# Substitutions at a nanobody interface with an ArsR family regulator

The starting nanobody meets its target, an ArsR family transcriptional regulator from a Deltaproteobacteria bacterium, with all three CDR loops.

Target: MHWDYWADLLKAMAHPIRLKILERLLEDDACVKDLWGCLDLPQAVVSQHLAILRNKGIVKCQREGNTVRYYVRDPKVREIIIMLKEEKDASV

Starting design: QVQLAESGGGLVQAGGSLRLSCAASGRTDNIVREGWFRQAPGKERDFVAGIFLESRFTYYADSVKGRFTITRDNYKNTLYLQMDSLKPEDTAVYYCKGLVLRPETQRLYAVWGQGTLVTVSS

The two are predicted to dock like this:
Amino acid sequence: MHWDYWADLLKAMAHPIRLKILERLLEDDACVKDLWGCLDLPQAVVSQHLAILRNKGIVKCQREGNTVRYYVRDPKVREIIIMLKEEKDASV
Amino acid sequence: QVQLAESGGGLVQAGGSLRLSCAASGRTDNIVREGWFRQAPGKERDFVAGIFLESRFTYYADSVKGRFTITRDNYKNTLYLQMDSLKPEDTAVYYCKGLVLRPETQRLYAVWGQGTLVTVSS
Repeated sequence: MHWDYWADLLKAMAHPIRLKILERLLEDDACVKDLWGCLDLPQAVVSQHLAILRNKGIVKCQREGNTVRYYVRDPKVREIIIMLKEEKDASV
Repeated sequence: QVQLAESGGGLVQAGGSLRLSCAASGRTDNIVREGWFRQAPGKERDFVAGIFLESRFTYYADSVKGRFTITRDNYKNTLYLQMDSLKPEDTAVYYCKGLVLRPETQRLYAVWGQGTLVTVSS
């Protein structure tokens, strides 16, 4: 059961677009306009991947006036992204 | 805001040991990750070791694995790097880094210390 949870979480993250979304949501200077514009991807593609992440509880959305802001909710996901990013950047 | 202050650098012979300290002060309750980086003359800043504060998970660059140990004293808000079996190639300025979570946006920002010099003589 514990490994079933981790396997589901990792499967939800296992896509280059979803990993880029998670990285962008964690960056302090992330795009303030819209996420699909910052990723240079169609809105429908980004929305589909956000829905996958939201359905698994990895991200959450919150209304801010007439707009919706997404953020990373799961602390375990935050740690994974930090580690992957630092391993990649430190090797350079 | 978070402030980091390193100490413990100095001159040591190859094969020797040093322990670096990094004291954190200010609004430290939102620090999620602390780590050590180093910069040798003429080179880019490289990752050395890290610790996640909630999970306590630690990890290391391959070049220091088995020789360096990162620990944290949560009571003192102090990060340590125990450096054993030091080599001349470990000579660098060592920096402490904290990743801080902004609770209102759930975004991360980095805070760096000023650095402490470690020189390993042959």

Numbering is sequential along each chain, not an antibody scheme. CDR1 and CDR2 lie against the target helix bearing Glu79, Ile82, Met83 and Glu86. CDR3 reaches from there to the target's Leu26–Asp28 stretch and the strand carrying Arg69 and Tyr71.

All structures and binding outcomes here are model predictions, not experimental findings. Each design modifies the working design, the best so far, and is compared with it. Substituted residues belong to the binder, and their contact partners to the target.

## Arg33→Trp + Thr105→Phe

Q: Arg33 in CDR1 touches Ile82 and salt-bridges Glu86, while Thr105 in CDR3 has a backbone hydrogen bond with Arg69. What do aromatics do here?

A: Computed binding goes up, and this becomes the working design. Trp33 rests on Ile82 and Glu86, and Phe105 spreads across Gln62, Glu64, Arg69 and Tyr71. Broader packing may outweigh the lost polar bonds, though neither substitution is isolated.

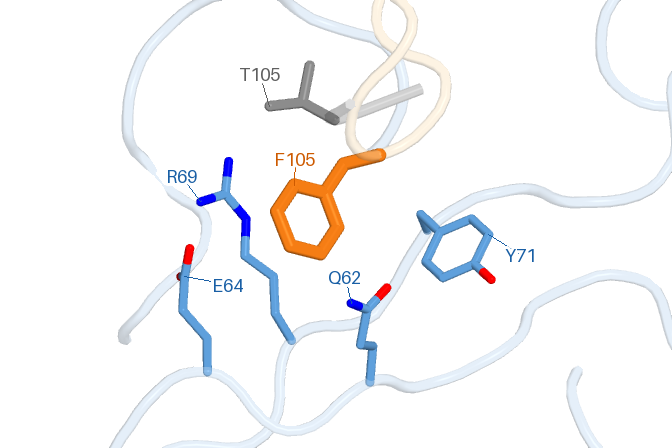
Thr105→Phe beside target Gln62, Glu64, Arg69 and Tyr71, with the old side chain gray, the new one orange and target residues blue. Here and below, any dashes link polar atoms that lie close in one sampled model; some don't hold up in repeat predictions, and the text doesn't count them.

## Phe105→Tyr + Leu108→Tyr

Q: Phe105 covers the Tyr71 patch. Leu108 in CDR3 contacts Leu26, Arg78 and Ile82, and bonds backbone to backbone with Leu26. How do tyrosines compare?

A: The ranking holds, so neither is kept. Tyr108 adds Glu27 packing and an Asp28 backbone bond, while Tyr105 trades its packing for a backbone bond with Arg69. Gains and losses may cancel.

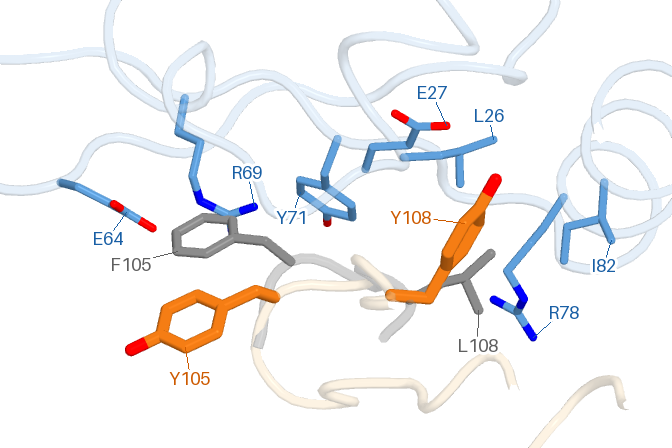
Leu108→Tyr + Phe105→Tyr near target Leu26, Arg69, Tyr71 and Ile82.

## Phe57→Pro + Phe105→Ser

Q: Phe57 in CDR2 leans on Met83, and Phe105 on the Tyr71 patch. What if both aromatics go?

A: Computed binding is about level, and the working design stays. Pro57 has no lasting contact and Ser105 only grazes Tyr71, suggesting neither aromatic is essential.

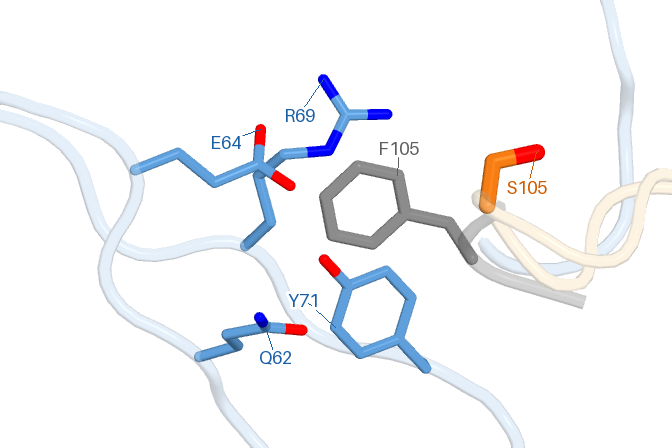
Phe105→Ser near target Gln62, Glu64, Arg69 and Tyr71.

## Leu99→Ile + Leu108→Phe

Q: Leu99 in CDR3 touches Ile82 and Glu86, and Leu108 meets Leu26, Arg78 and Ile82. Can other hydrophobic shapes serve?

A: This design ranks far lower and cannot be reliably placed on the target. Since a ring at 108 was tolerated earlier, isoleucine's branching at 99 is a suspect, but an unproven one.

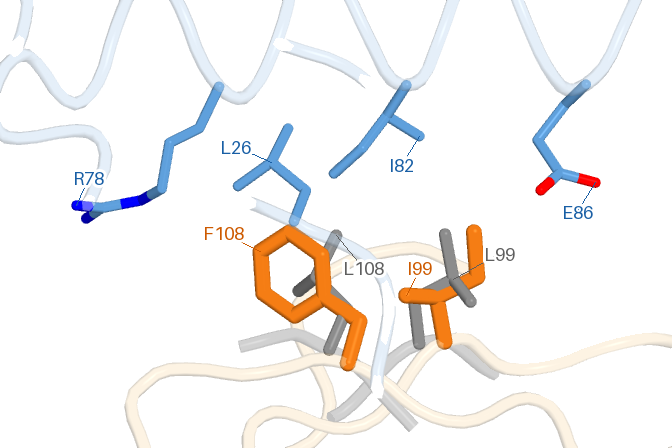
Leu108→Phe + Leu99→Ile near target Leu26, Arg78, Ile82 and Glu86.

## Phe52→Arg + Leu108→Met

Q: Phe52 in CDR2 covers Glu79, Ile82 and Met83, while Leu108 sits against Leu26, Arg78 and Ile82. What about longer, flexible side chains?

A: Computed binding drops sharply, leaving the binding mode uncertain. A charge may suit the greasy Ile82–Met83 surface poorly, though Met108 could also contribute.

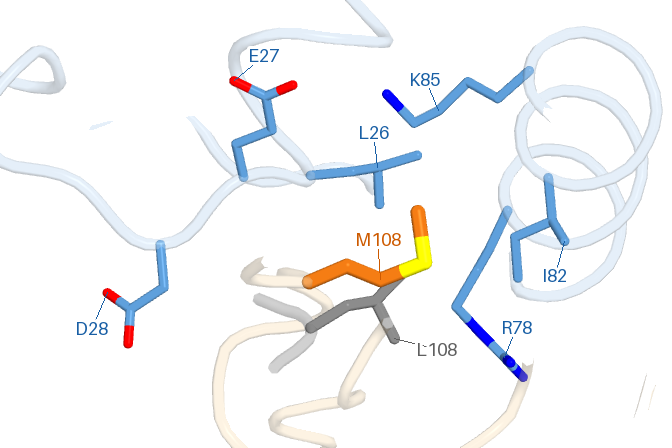
Leu108→Met near target Leu26, Arg78 and Ile82.

## Phe52→Leu + Leu99→Phe

Q: Phe52 and Leu99 both touch Ile82, with Phe52 also reaching Glu79 and Met83, and Leu99 reaching Glu86. Can they swap side chains?

A: The modelled interface deteriorates. Phe99 keeps both partners, but Leu52 loses Met83. Thinner coverage of the helix may be responsible, despite a new salt bridge from binder Glu54 to target Arg78.

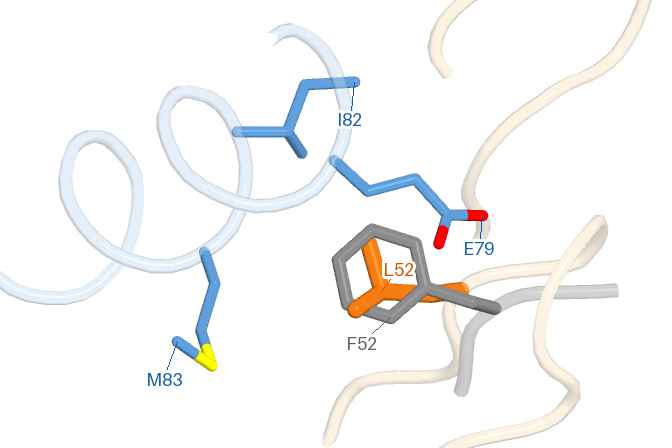
Phe52→Leu beside target Glu79, Ile82 and Met83.

## Lys97→Ser + Phe105→Asp

Q: Lys97 in CDR3 salt-bridges Glu86, and Phe105 lies across a patch that includes Glu64. How do small polar replacements fare?

A: The pair is predicted to destabilize the complex severely, and no dependable placement emerges. Serine cannot form the salt bridge, and Asp105 could be repelled by Glu64; either might matter.

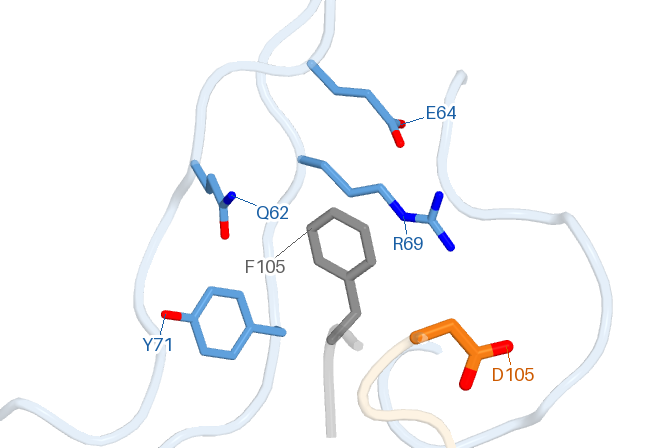
Phe105→Asp, laid onto the earlier design's pose, near target Gln62, Glu64, Arg69 and Tyr71.

## Trp33→Phe + Tyr59→Trp

Q: Trp33 contacts Ile82 and Glu86, and Tyr59 in CDR2 contacts Met83. Does ring size matter?

A: The ranking hardly moves, and neither is adopted. Both new rings keep the same partners, so these aromatics appear interchangeable here.

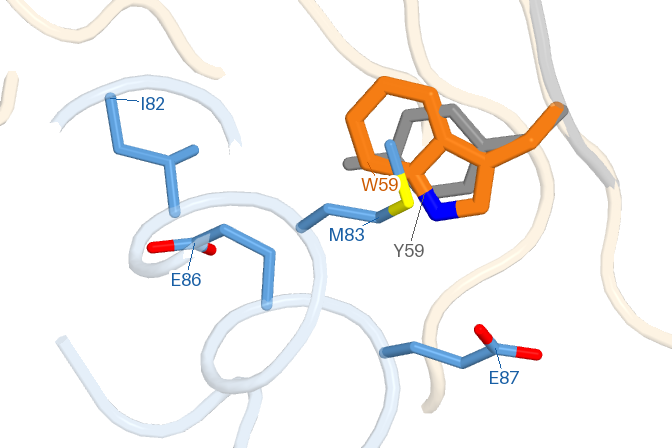
Tyr59→Trp near target Ile82, Met83, Glu86 and Glu87.

## Phe57→Leu + Leu108→Asn

Q: Phe57 rests on Met83, and Leu108 on Leu26, Arg78 and Ile82. What follows from shrinking one and making the other polar?

A: The design ranks far lower. Leu57 still meets Met83, whereas Asn108 bonds to the Leu26 and Asp28 backbone but loses all of leucine's packing. That loss is the likelier cause.

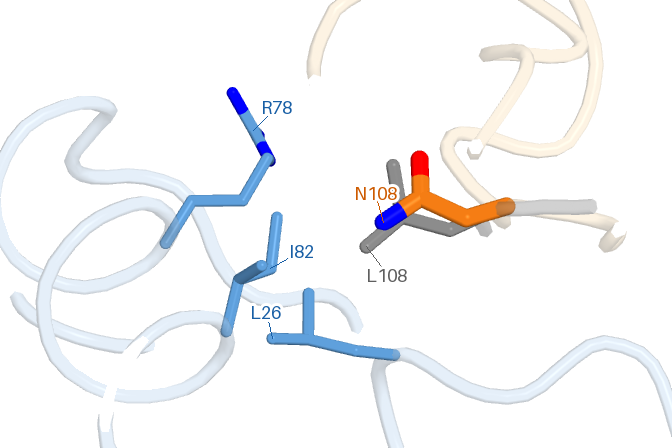
Leu108→Asn beside target Leu26, Arg78 and Ile82.

## Phe105→Thr + Gln106→Leu

Q: Phe105 covers the Tyr71 patch, while neighboring Gln106 only brushes Leu26, Tyr71, Val72 and Arg78. What if the hydrophobic side chain moves along by one?

A: Computed binding is essentially unchanged, and the working design stands. Thr105 makes only faint contact, but Leu106 settles against Tyr71, perhaps compensating.

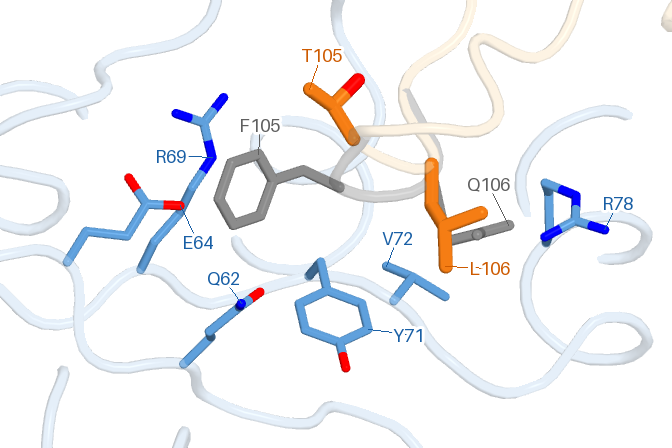
Phe105→Thr + Gln106→Leu near target Arg69, Tyr71, Val72 and Arg78.

## Trp33→Ser + Tyr109→Phe

Q: Trp33 lies on Ile82 and Glu86, and Tyr109 in CDR3 on Asp28. What happens when both are trimmed?

A: Computed binding goes down. Ser33 scarcely reaches Ile82, and Phe109 only skims Asp28. Position 33 probably benefits from bulk, although the lost hydroxyl at 109 may count too.

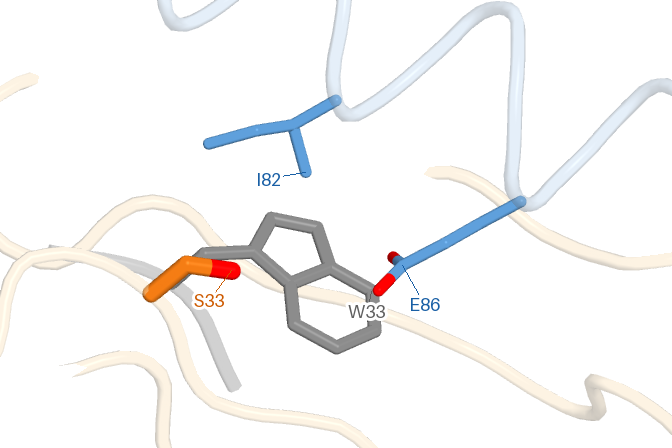
Trp33→Ser beside target Ile82 and Glu86.

## Phe105→Thr + Gln106→Glu

Q: Phe105 contacts the Tyr71 patch, and Gln106 lightly touches Leu26, Tyr71, Val72 and Arg78. How does threonine fare beside an acid?

A: It ranks lower. Glu106 grazes Leu26, Lys60, Val72 and Arg73 without forming a salt bridge. Only position 106 differs from the Thr105/Leu106 design, so glutamate is the poorer choice, perhaps because it misses Tyr71 and leaves a charge unpaired.

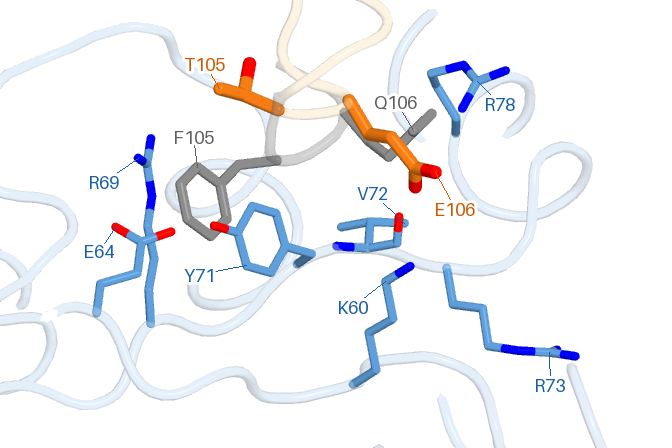
Phe105→Thr + Gln106→Glu near target Lys60, Tyr71, Val72 and Arg73.

## Tyr59→Ser + Leu108→Tyr

Q: Tyr59 touches Met83, and Leu108 touches Leu26, Arg78 and Ile82. What if one loses a ring and the other gains one?

A: The modelled interface improves, making this the working design. The pose shifts, and Ser59 and Trp33 both hydrogen-bond to Glu87. Tyr108 keeps leucine's partners, adding Glu27 and an Asp28 backbone bond. Tyr108 brought no net gain alongside Tyr105, so the benefit may depend on this combination.

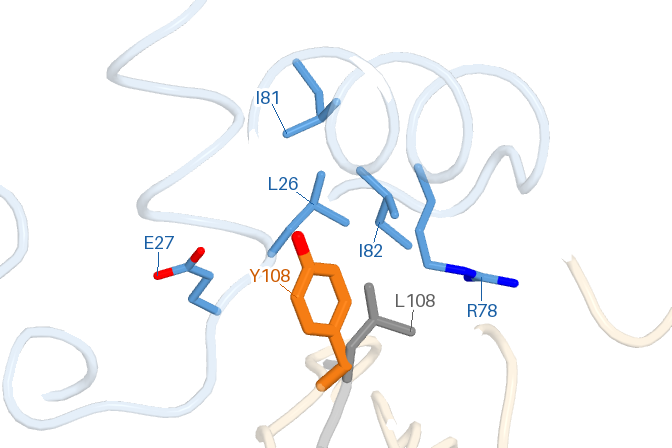
Leu108→Tyr among target Leu26, Glu27, Arg78, Ile81 and Ile82.

## Leu99→Glu + Tyr109→Met

Q: Leu99 sits against Ile82 and Glu86, while Tyr109 now just brushes Asp28. How do glutamate and methionine fit?

A: Computed binding falls steeply, and the model finds no trustworthy arrangement. An acid beside hydrophobic Ile82 and negative Glu86 is the more plausible culprit.

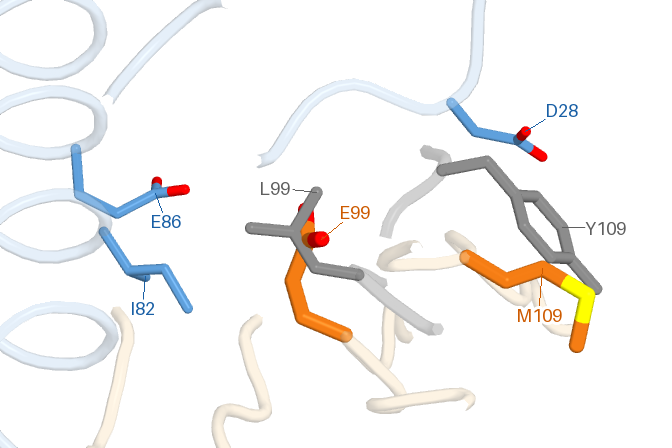
Leu99→Glu + Tyr109→Met near target Asp28, Ile82 and Glu86.

## Ser59→Ala + Arg107→Leu

Q: Ser59 hydrogen-bonds to Glu87. Arg107 in CDR3 bonds to the backbone of Arg24, Leu25 and Glu27, but lies near positively charged Arg69. What do nonpolar replacements do?

A: They are predicted to destabilize the complex. Ala59 still touches Glu87, and Leu107 touches Leu26 and Asp28, but the hydrogen bonds disappear. Those bonds probably outweigh any relief from charge repulsion.

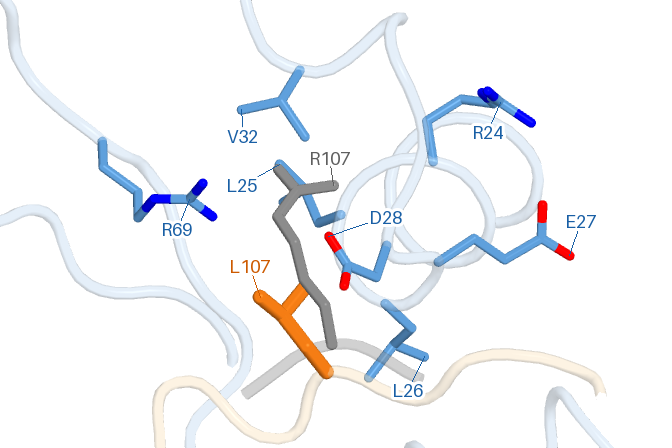
Arg107→Leu near target Arg24, Leu25, Glu27 and Arg69.

## Arg102→Leu + Tyr108→Asn

Q: Arg102 in CDR3 salt-bridges Asp28, and Tyr108 contacts Leu26, Glu27, Arg78 and Ile82. What comes of replacing both?

A: The design ranks much lower, with its position on the target unresolved. Losing a charge pair and a large packing surface together could explain this.

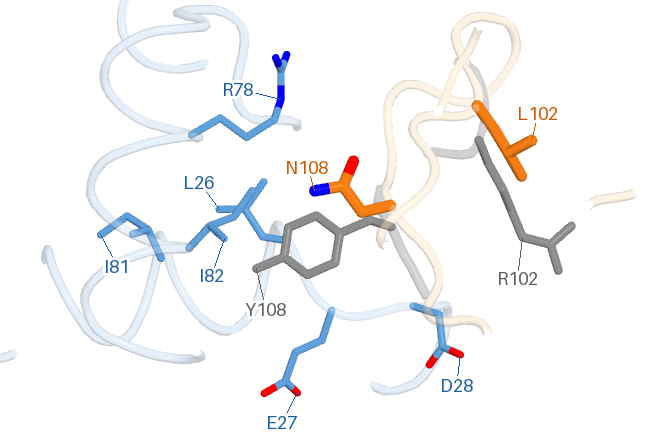
Tyr108→Asn + Arg102→Leu near target Leu26, Asp28, Arg78 and Ile82.

## Leu99→Gln + Tyr108→Asn

Q: Leu99 and Tyr108 share Ile82 and lie beside Glu86 and Arg78, respectively. Can amides take their places?

A: The modelled interface deteriorates badly. Gln99 keeps Ile82 and hydrogen-bonds to Glu86. Asn108 hydrogen-bonds to Arg78 but gives up packing against Leu26, Glu27 and Ile82. The new bonds apparently cannot replace hydrophobic coverage.

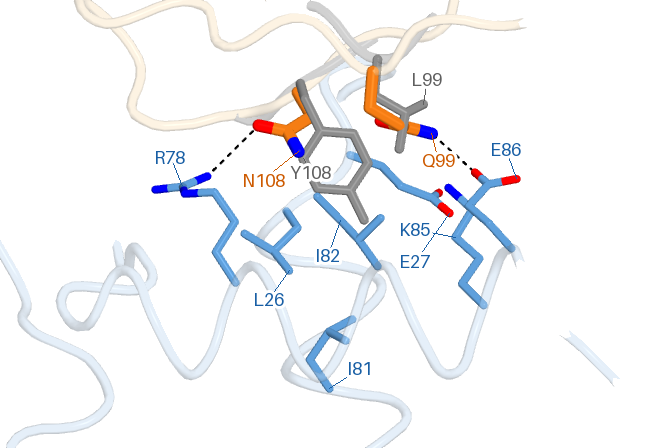
Tyr108→Asn + Leu99→Gln near target Leu26, Arg78, Ile82 and Glu86.

## The final design

The best design carries Arg33→Trp + Tyr59→Ser + Thr105→Phe + Leu108→Tyr. It ranks far higher than the start, and its predicted interface is moderately confident.

Final sequence: QVQLAESGGGLVQAGGSLRLSCAASGRTDNIVWEGWFRQAPGKERDFVAGIFLESRFTSYADSVKGRFTITRDNYKNTLYLQMDSLKPEDTAVYYCKGLVLRPEFQRYYAVWGQGTLVTVSS

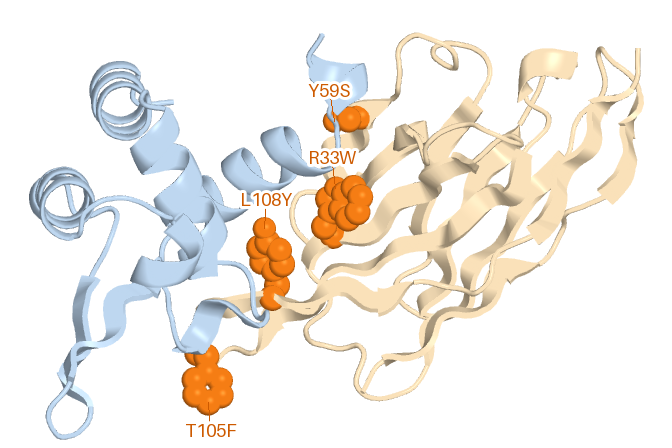
The final complex, with the target pale blue, the binder pale orange and side chains that differ from the start as orange spheres.

## What this target wants

The predictions favor hydrophobic coverage of target Ile82 and its surroundings: an aromatic at binder position 33, phenylalanine at 52, leucine at 99, and tyrosine or leucine at 108, which also reaches target Leu26.

Around that core, they favor keeping the binder's polar contacts: Lys97 with target Glu86, Arg102 with Asp28, Ser59 with Glu87, and Arg107 with the backbone near Leu25. Binder positions 57 and 105 appear more forgiving.

Because substitutions came in pairs, individual preferences remain inferences. The predictions argue against asparagine at 108, charged or polar side chains at 52 and 99, serine at 33, and acids at 106 and possibly 105.